# Fitting an antibody to an exposed strand on a bacterial dehydratase

An exposed strand poses a double chemical problem: its backbone needs precisely placed hydrogen-bond partners, while its side chains set aromatic, greasy and charged groups side by side. Here an antibody Fv faces such a site on bacterial 4a-hydroxytetrahydrobiopterin dehydratase. All structures and binding effects are computed predictions, with no experimental measurements behind them.

Target sequence: MDISKLTNSEITEELKNRLQHWKLIENKLQASFKLTSFAESLTLIAQIGTISEKLDHHAEIWNLYDQVTLSVWSHDAGGITERDLEFAQQATSAYQAIAGRGQAYQSQTTTSPPESA

Starting antibody: VH: QVQLVQSGAEVKKPGSSVKVSCKASGGTLNYYLISWVRQAPGQGLEWMGGIVIVFDIINYAQKFQGRVTITADESTSTAYMELSSLRSEDTAVYYCARNGISRLGNFFILSLYMLIWGQGTTVTVSS VL: QSALTQPASVSASPGQSITISCTGTSSDGGGLNFVSWYQQHPGKAPKLLIFDVSKRASGVSHRFSGSKSGNTASLTISGLQAEDEADYYCASLASGPQYVFGTGTKVTVL

Predicted complex (target, then binder):
Amino acid sequence: MDISKLTNSEITEELKNRLQHWKLIENKLQASFKLTSFAESLTLIAQIGTISEKLDHHAEIWNLYDQVTLSVWSHDAGGITERDLEFAQQATSAYQAIAGRGQAYQSQTTTSPPESA
Amino acid sequence: QVQLVQSGAEVKKPGSSVKVSCKASGGTLNYYLISWVRQAPGQGLEWMGGIVIVFDIINYAQKFQGRVTITADESTSTAYMELSSLRSEDTAVYYCARNGISRLGNFFILSLYMLIWGQGTTVTVSS
Amino acid sequence: QSALTQPASVSASPGQSITISCTGTSSDGGGLNFVSWYQQHPGKAPKLLIFDVSKRASGVSHRFSGSKSGNTASLTISGLQAEDEADYYCASLASGPQYVFGTGTKVTVL
Repeated sequence: MDISKLTNSEITEELKNRLQHWKLIENKLQASFKLTSFAESLTLIAQIGTISEKLDHHAEIWNLYDQVTLSVWSHDAGGITERDLEFAQQATSAYQAIAGRGQAYQSQTTTSPPESA
Repeated sequence: QVQLVQSGAEVKKPGSSVKVSCKASGGTLNYYLISWVRQAPGQGLEWMGGIVIVFDIINYAQKFQGRVTITADESTSTAYMELSSLRSEDTAVYYCARNGISRLGNFFILSLYMLIWGQGTTVTVSS
Repeated sequence: QSALTQPASVSASPGQSITISCTGTSSDGGGLNFVSWYQQHPGKAPKLLIFDVSKRASGVSHRFSGSKSGNTASLTISGLQAEDEADYYCASLASGPQYVFGTGTKVTVL
């Protein structure tokens, strides 16, 4: 038995501990990454392609200029498995390498902009 | 085939808010970038912000940060733009527009141009 | 950041060609690689003409063409016709993303 569906409790624990940029939304892991340029977003997408082939596990990749949104889940398991978590970890590491690990990371989510009024 | 239908004209007093709706007919808004663009009388086009509904990703133009709120209802495929603390210079026609999507397998590219436009909503701010 | 600068107006006689410039005020030449052009008749919503510098939208006449050189994009209308009398806007992107429209050009057919 290779990879089985994780419980929501197990997923929530992993997201809190080491995948804070990721959310569980409608039984899929989702994260949005903002880069500083279109070129950096393409660099990330290329590395996601490599990760997907290495793991034999393919996320949906959504690109809006300097933003990349990833959505990954295990169709065969009907939910989230360790392979999804491994994908998420490697994708996050690729993002961090591009965004510069020596700089303070400002935000790891792409939710609504902060309200100013 | 797809049409964007916006809510009707509004007359507002300074200091109030307006909420404009944009609904797809013959299609959906849910996976697309939906932008809001305004045009004051005799003036050019001005981007206000946009939303990708299914991902709840919202980007605001810096000029409108703090006064504009963009929301959506995925179940009705409707986007909303609310502009608060209205002033006379907010008198304009407000448009919604839907970008396109290109697909290569599991790779989706939200297009960088506004393909389908709503008819516009006239908002007049006067006492 | 900065608005894209267009001439305020351009006029020509039917059958002539015109060119509308769209110049960035920043050094963001990358944004002009995705420039789009919109036509707007009075009282109507804008209509996409050109995207990605030079690609015509579906159903747009081959009389419309787009190009770019340095920090300036151009829309050319050849064989000018009465129905081409309208306002024309370029648009591009900056990081964020932030969409930026040009100042607009009124085309008058004499």

HC and LC mark the antibody's heavy and light chains, each numbered sequentially. Residues without either prefix belong to the target.

At the start, the third HC loop pairs its backbone with target I61 and N63. HC Y31, HC F55 and HC F108 gather around target W62, while LC F34 lies against target F38 and Y65. This design is the first running best.

1. Would HC L33Y with HC L110R be worth keeping? No, predicted binding falls sharply. HC Y33, in the first loop, still meets target L64. But HC R110, in the third, loses leucine's contact with L64 and its backbone hydrogen bond to N63, and HC F107 also leaves N63. Disturbed strand pairing is a plausible cause, though neither mutation is tested alone.

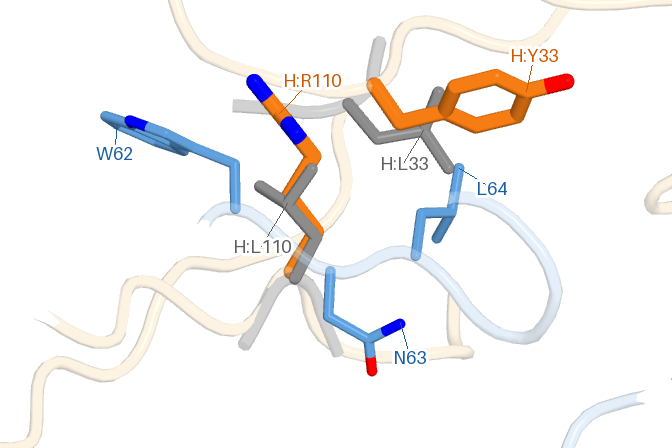
HC L110R and HC L33Y near target W62, N63 and L64, with old side chains gray, new ones orange and target residues blue. Each close-up shows one of several predicted models, with close polar atoms joined by dashes; some don't hold up in repeat predictions, and the text doesn't count them.

2. Would HC F108R bind better or worse than the running best? Far worse, the prediction says. Arginine keeps the backbone bonds to target I61 and N63, still touches E60 and W62, and adds a salt bridge to E60. An aromatic ring beside W62 seems to be worth more than that charge pair.

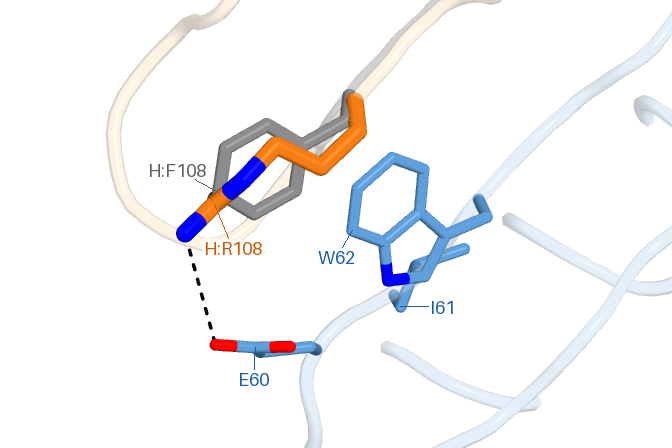
HC F108R beside target E60, I61 and W62.

3. True or false: LC S95N strengthens binding? False; predicted binding is essentially unchanged. This third-loop serine only grazes target T36, Y65 and D66, whereas asparagine hydrogen-bonds to the backbone of T36 and F38 and rests against S37. The new bonds may merely repay the cost of shedding water.

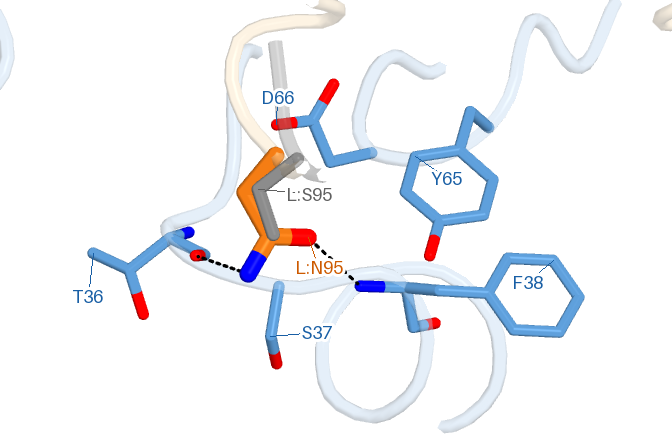
LC S95N with target T36, S37, F38, Y65 and D66.

4. Is there anything to gain from HC F55K with LC P97R? Not especially; computed binding barely moves. In the second HC loop, lysine keeps contact with target W62 but trades Q30 and T69 for a salt bridge to E60. In the third LC loop, arginine leaves L64 for K34, Q67, the L35 backbone and a salt bridge to D66. HC L112 also loses Y65, so polar gains may be offsetting lost packing.

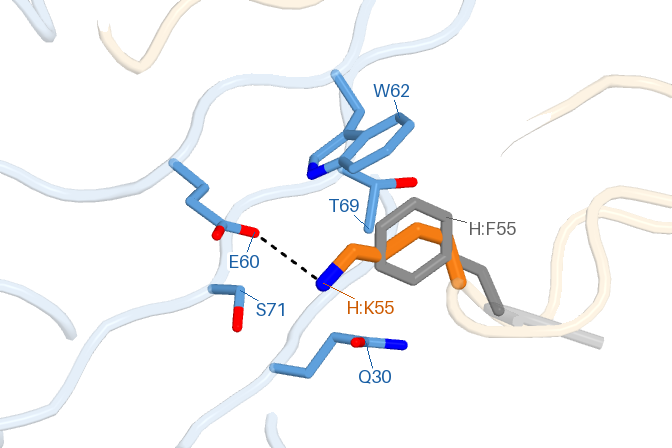
HC F55K among target Q30, E60, W62 and T69.

5. Does HC F107I bind better or worse than the running best, still the starting design? Better, by prediction, and it is carried forward. Phenylalanine reaches target I45, I61 and N63; isoleucine keeps only I61. The pose shifts, and HC L112 loses Y65. A beta-branched residue may suit this strand-like stretch, but the contacts alone do not explain the gain.

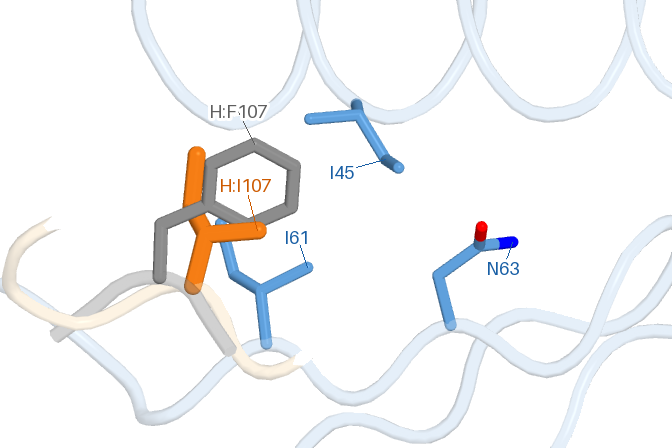
HC F107I near target I45, I61 and N63.

6. True or false: HC V52A with HC I109H tightens binding? False; modelled binding is much weaker. The second-loop valine's faint touch on target L64 disappears, while histidine keeps isoleucine's contact with N63 and adds a hydrogen bond. The pose shifts, bringing HC I101 to W62 and LC P97 to L64 but taking HC F55 off Q30. Either mutation could be responsible.

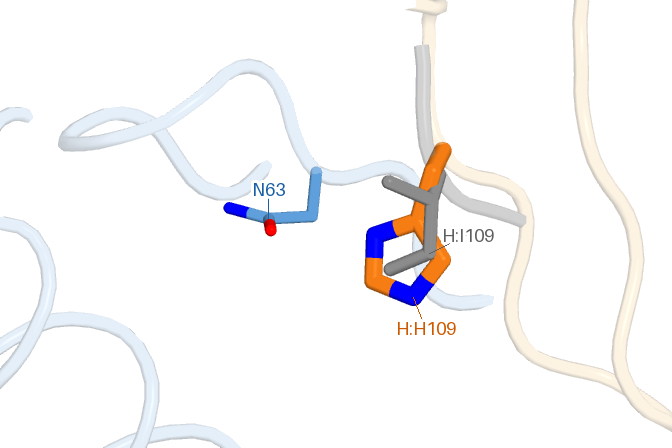
HC I109H beside target N63.

7. Would HC F108Y with LC L93V be worth adopting? Yes, predicted binding improves, and both join the running best. Tyrosine preserves the ring's contacts with target E60 and W62, along with the backbone pairing, and the smaller valine in the third LC loop still meets Y65. As the pose shifts, HC L112 regains Y65, and LC S95 and LC G96 hydrogen-bond to D66. Better seating may explain the gain, which belongs to the pair.

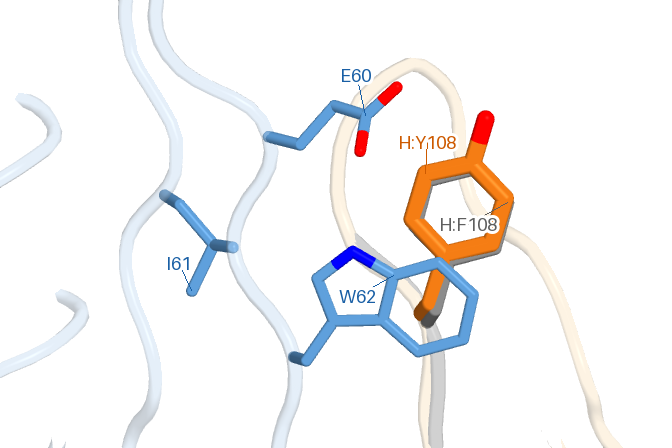
HC F108Y with target E60, I61 and W62.

8. Would HC Y108R with LC P97A bind better or worse than the running best? Worse, as computed. Arginine forms a salt bridge with target E60 and stays against W62, while alanine keeps proline's contact with L64 but loses Y65. Target Q67 swaps a hydrogen bond with LC G96 for one with HC N59. Losing the aromatic ring probably hurts, as in round 2, though alanine's share is unknown.

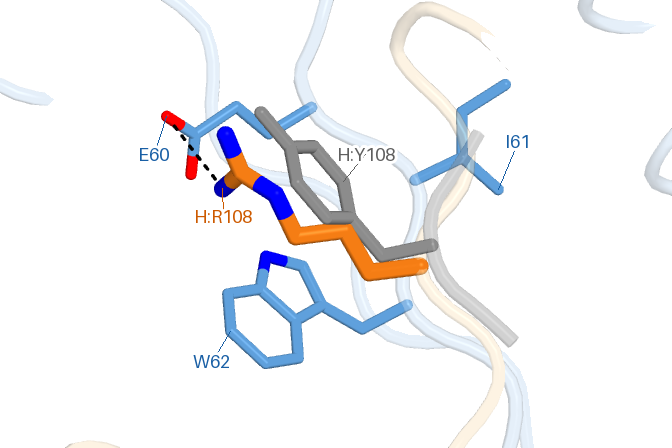
HC Y108R near target E60, I61 and W62.

9. True or false: HC I57M improves binding? False; the prediction stays about level. Isoleucine in the second loop only brushes target S32, Q67 and T69, while methionine settles against L64 and Q67, and hydrogen bonds appear elsewhere. Ordering a flexible side chain may cost what the added contact earns.

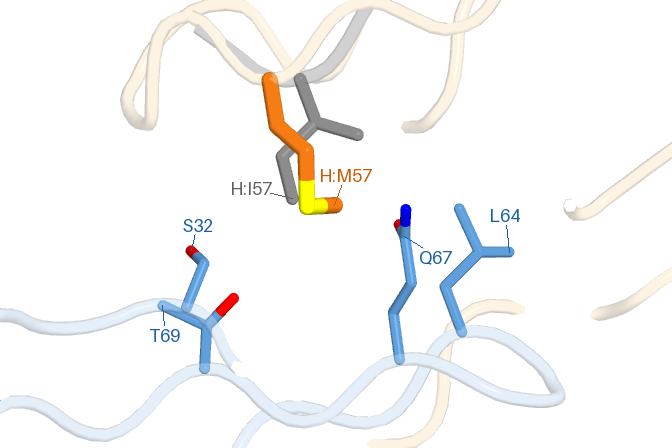
HC I57M among target S32, L64, Q67 and T69.

10. Should HC N106S with LC F34A be kept? No, predicted binding drops steeply. Serine in the third HC loop reproduces asparagine's hydrogen bonds to the backbone of target A59 and I61. Alanine in the first LC loop, however, loses the ring's hold on F38 and Y65. That uncovered aromatic patch is the likelier cause, although this round cannot separate the mutations.

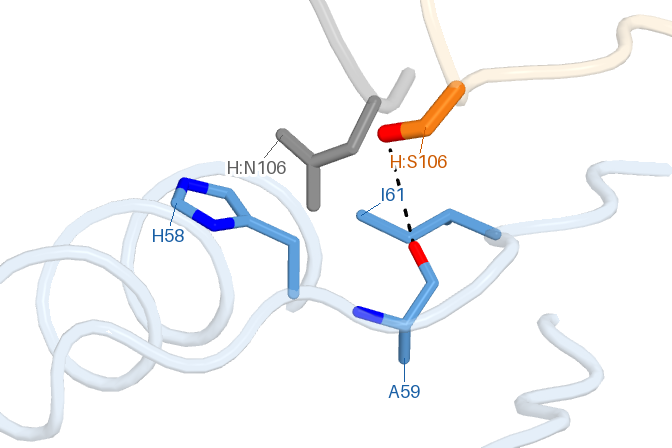
HC N106S beside target H58, A59 and I61.

11. Does HC V54I bind better or worse than the running best? Neither; it is predicted to bind about the same. Valine skims target Q30 from the second loop, whereas isoleucine reaches W62, as does HC I101. With several neighbours already around it, W62 may have little more to offer.

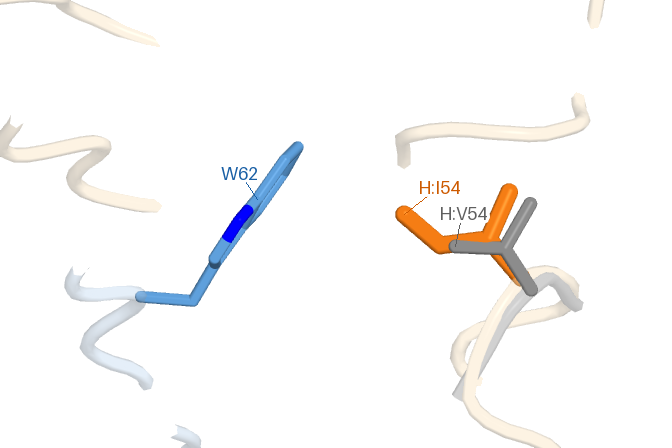
HC V54I next to target W62.

12. True or false: HC L110N strengthens binding? False; computed binding hardly changes. Asparagine gives up leucine's contact with target W62 but keeps L64 and the backbone bond to N63. Arginine lost those in round 1, which suggests that holding the backbone in place matters more here than a greasy side chain.

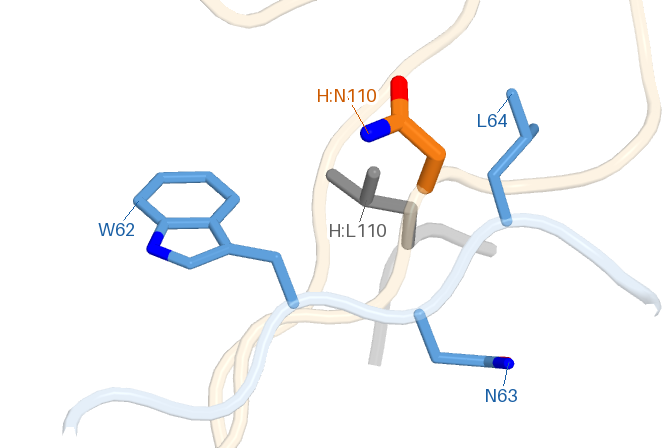
HC L110N with target W62, N63 and L64.

13. Would LC F34L be worth keeping? No, modelled binding declines. Leucine still touches target Y65 but no longer reaches F38, and a new hydrogen bond from LC N33 to Y65 does not compensate. Together with round 10, this suggests that the position needs a side chain broad enough to span both target rings.

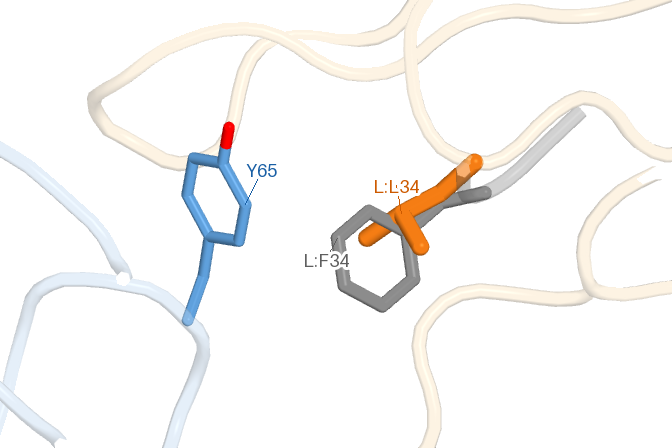
LC F34L beside target Y65, with the old binder laid onto the new pose.

14. Would HC F55L bind better or worse than the running best? About the same, by prediction. Leucine covers target Q30, W62 and T69 as phenylalanine does, and its backbone hydrogen-bonds to Q30. Among the changes elsewhere, HC V54 replaces HC Y31 against W62. As round 4 hinted, this particular ring appears replaceable.

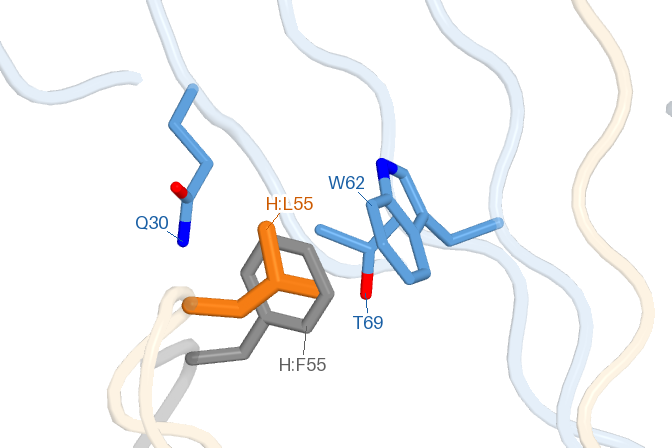
HC F55L among target Q30, W62 and T69.

15. True or false: HC Y31G with HC Y108E improves binding? False; predicted binding is far weaker. Glycine leaves the first HC loop with almost no hold on target W62. Glutamate keeps the backbone pairing and touches W62, but loses tyrosine's contact with E60. Stripping away aromatic cover and placing like charges near each other could both contribute.

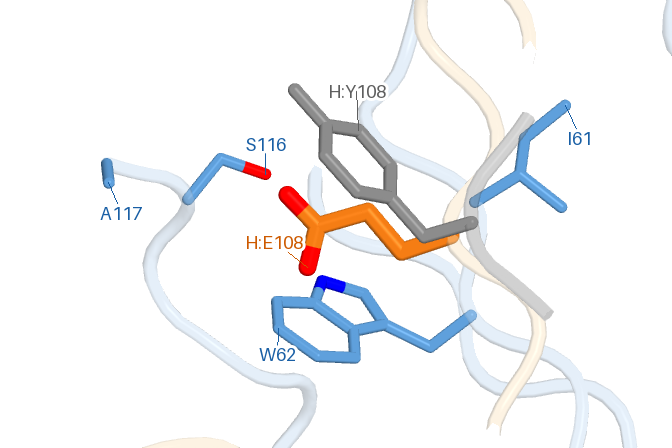
HC Y108E with target I61, W62, S116 and A117, the old binder laid onto the new pose.

16. Is HC L112Q worth adopting? Yes, predicted binding improves, and it enters the running best. Glutamine in the third loop lies against target Y65, as leucine did. LC S95 moves its hydrogen bond from D66 to the T36 backbone, and LC G96 gains one to K34. An amide may suit tyrosine's partly polar surroundings, but the contacts do not settle the reason.

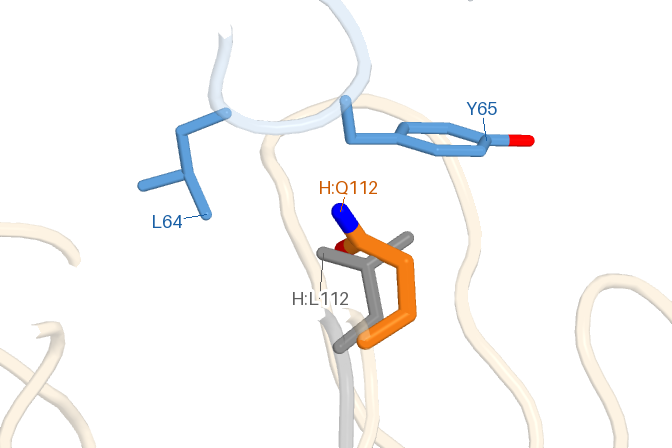
HC L112Q near target L64 and Y65.

The best design overall carries HC F107I, HC F108Y, HC L112Q and LC L93V. It is predicted to bind far better than the start, with a confidently modelled interface.

Final antibody: VH: QVQLVQSGAEVKKPGSSVKVSCKASGGTLNYYLISWVRQAPGQGLEWMGGIVIVFDIINYAQKFQGRVTITADESTSTAYMELSSLRSEDTAVYYCARNGISRLGNIYILSQYMLIWGQGTTVTVSS VL: QSALTQPASVSASPGQSITISCTGTSSDGGGLNFVSWYQQHPGKAPKLLIFDVSKRASGVSHRFSGSKSGNTASLTISGLQAEDEADYYCASVASGPQYVFGTGTKVTVL

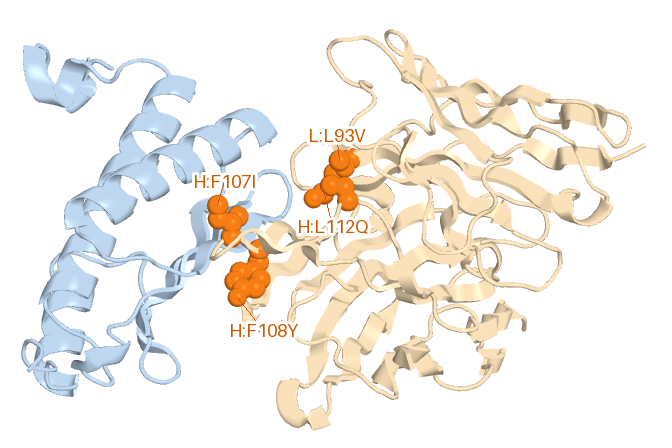
The final complex, with the target pale blue, the binder pale orange and side chains that differ from the start as orange spheres.

What does this target want? The predictions favor a third HC loop that pairs with target I61 and N63 through the backbones of HC 106, HC 108 and HC 110. Along that stretch they prefer isoleucine to phenylalanine at HC 107, and an aromatic ring at HC 108 against E60 and W62. HC 110 accepts leucine or asparagine, and in the second loop HC 55 accepts phenylalanine or leucine.

Around target Y65, they favor phenylalanine at LC 34 reaching across to F38, and glutamine at HC 112. Valine fits at LC 93, though it is tested only alongside HC Y108, and the backbone of LC G96 ties the third LC loop to K34, D66 and Q67.

The predictions argue against a charge at HC 108, a smaller side chain at LC 34, and changes that break the strand pairing. Extra salt bridges, hydrogen bonds or peripheral contacts are not enough by themselves to promise better predicted binding.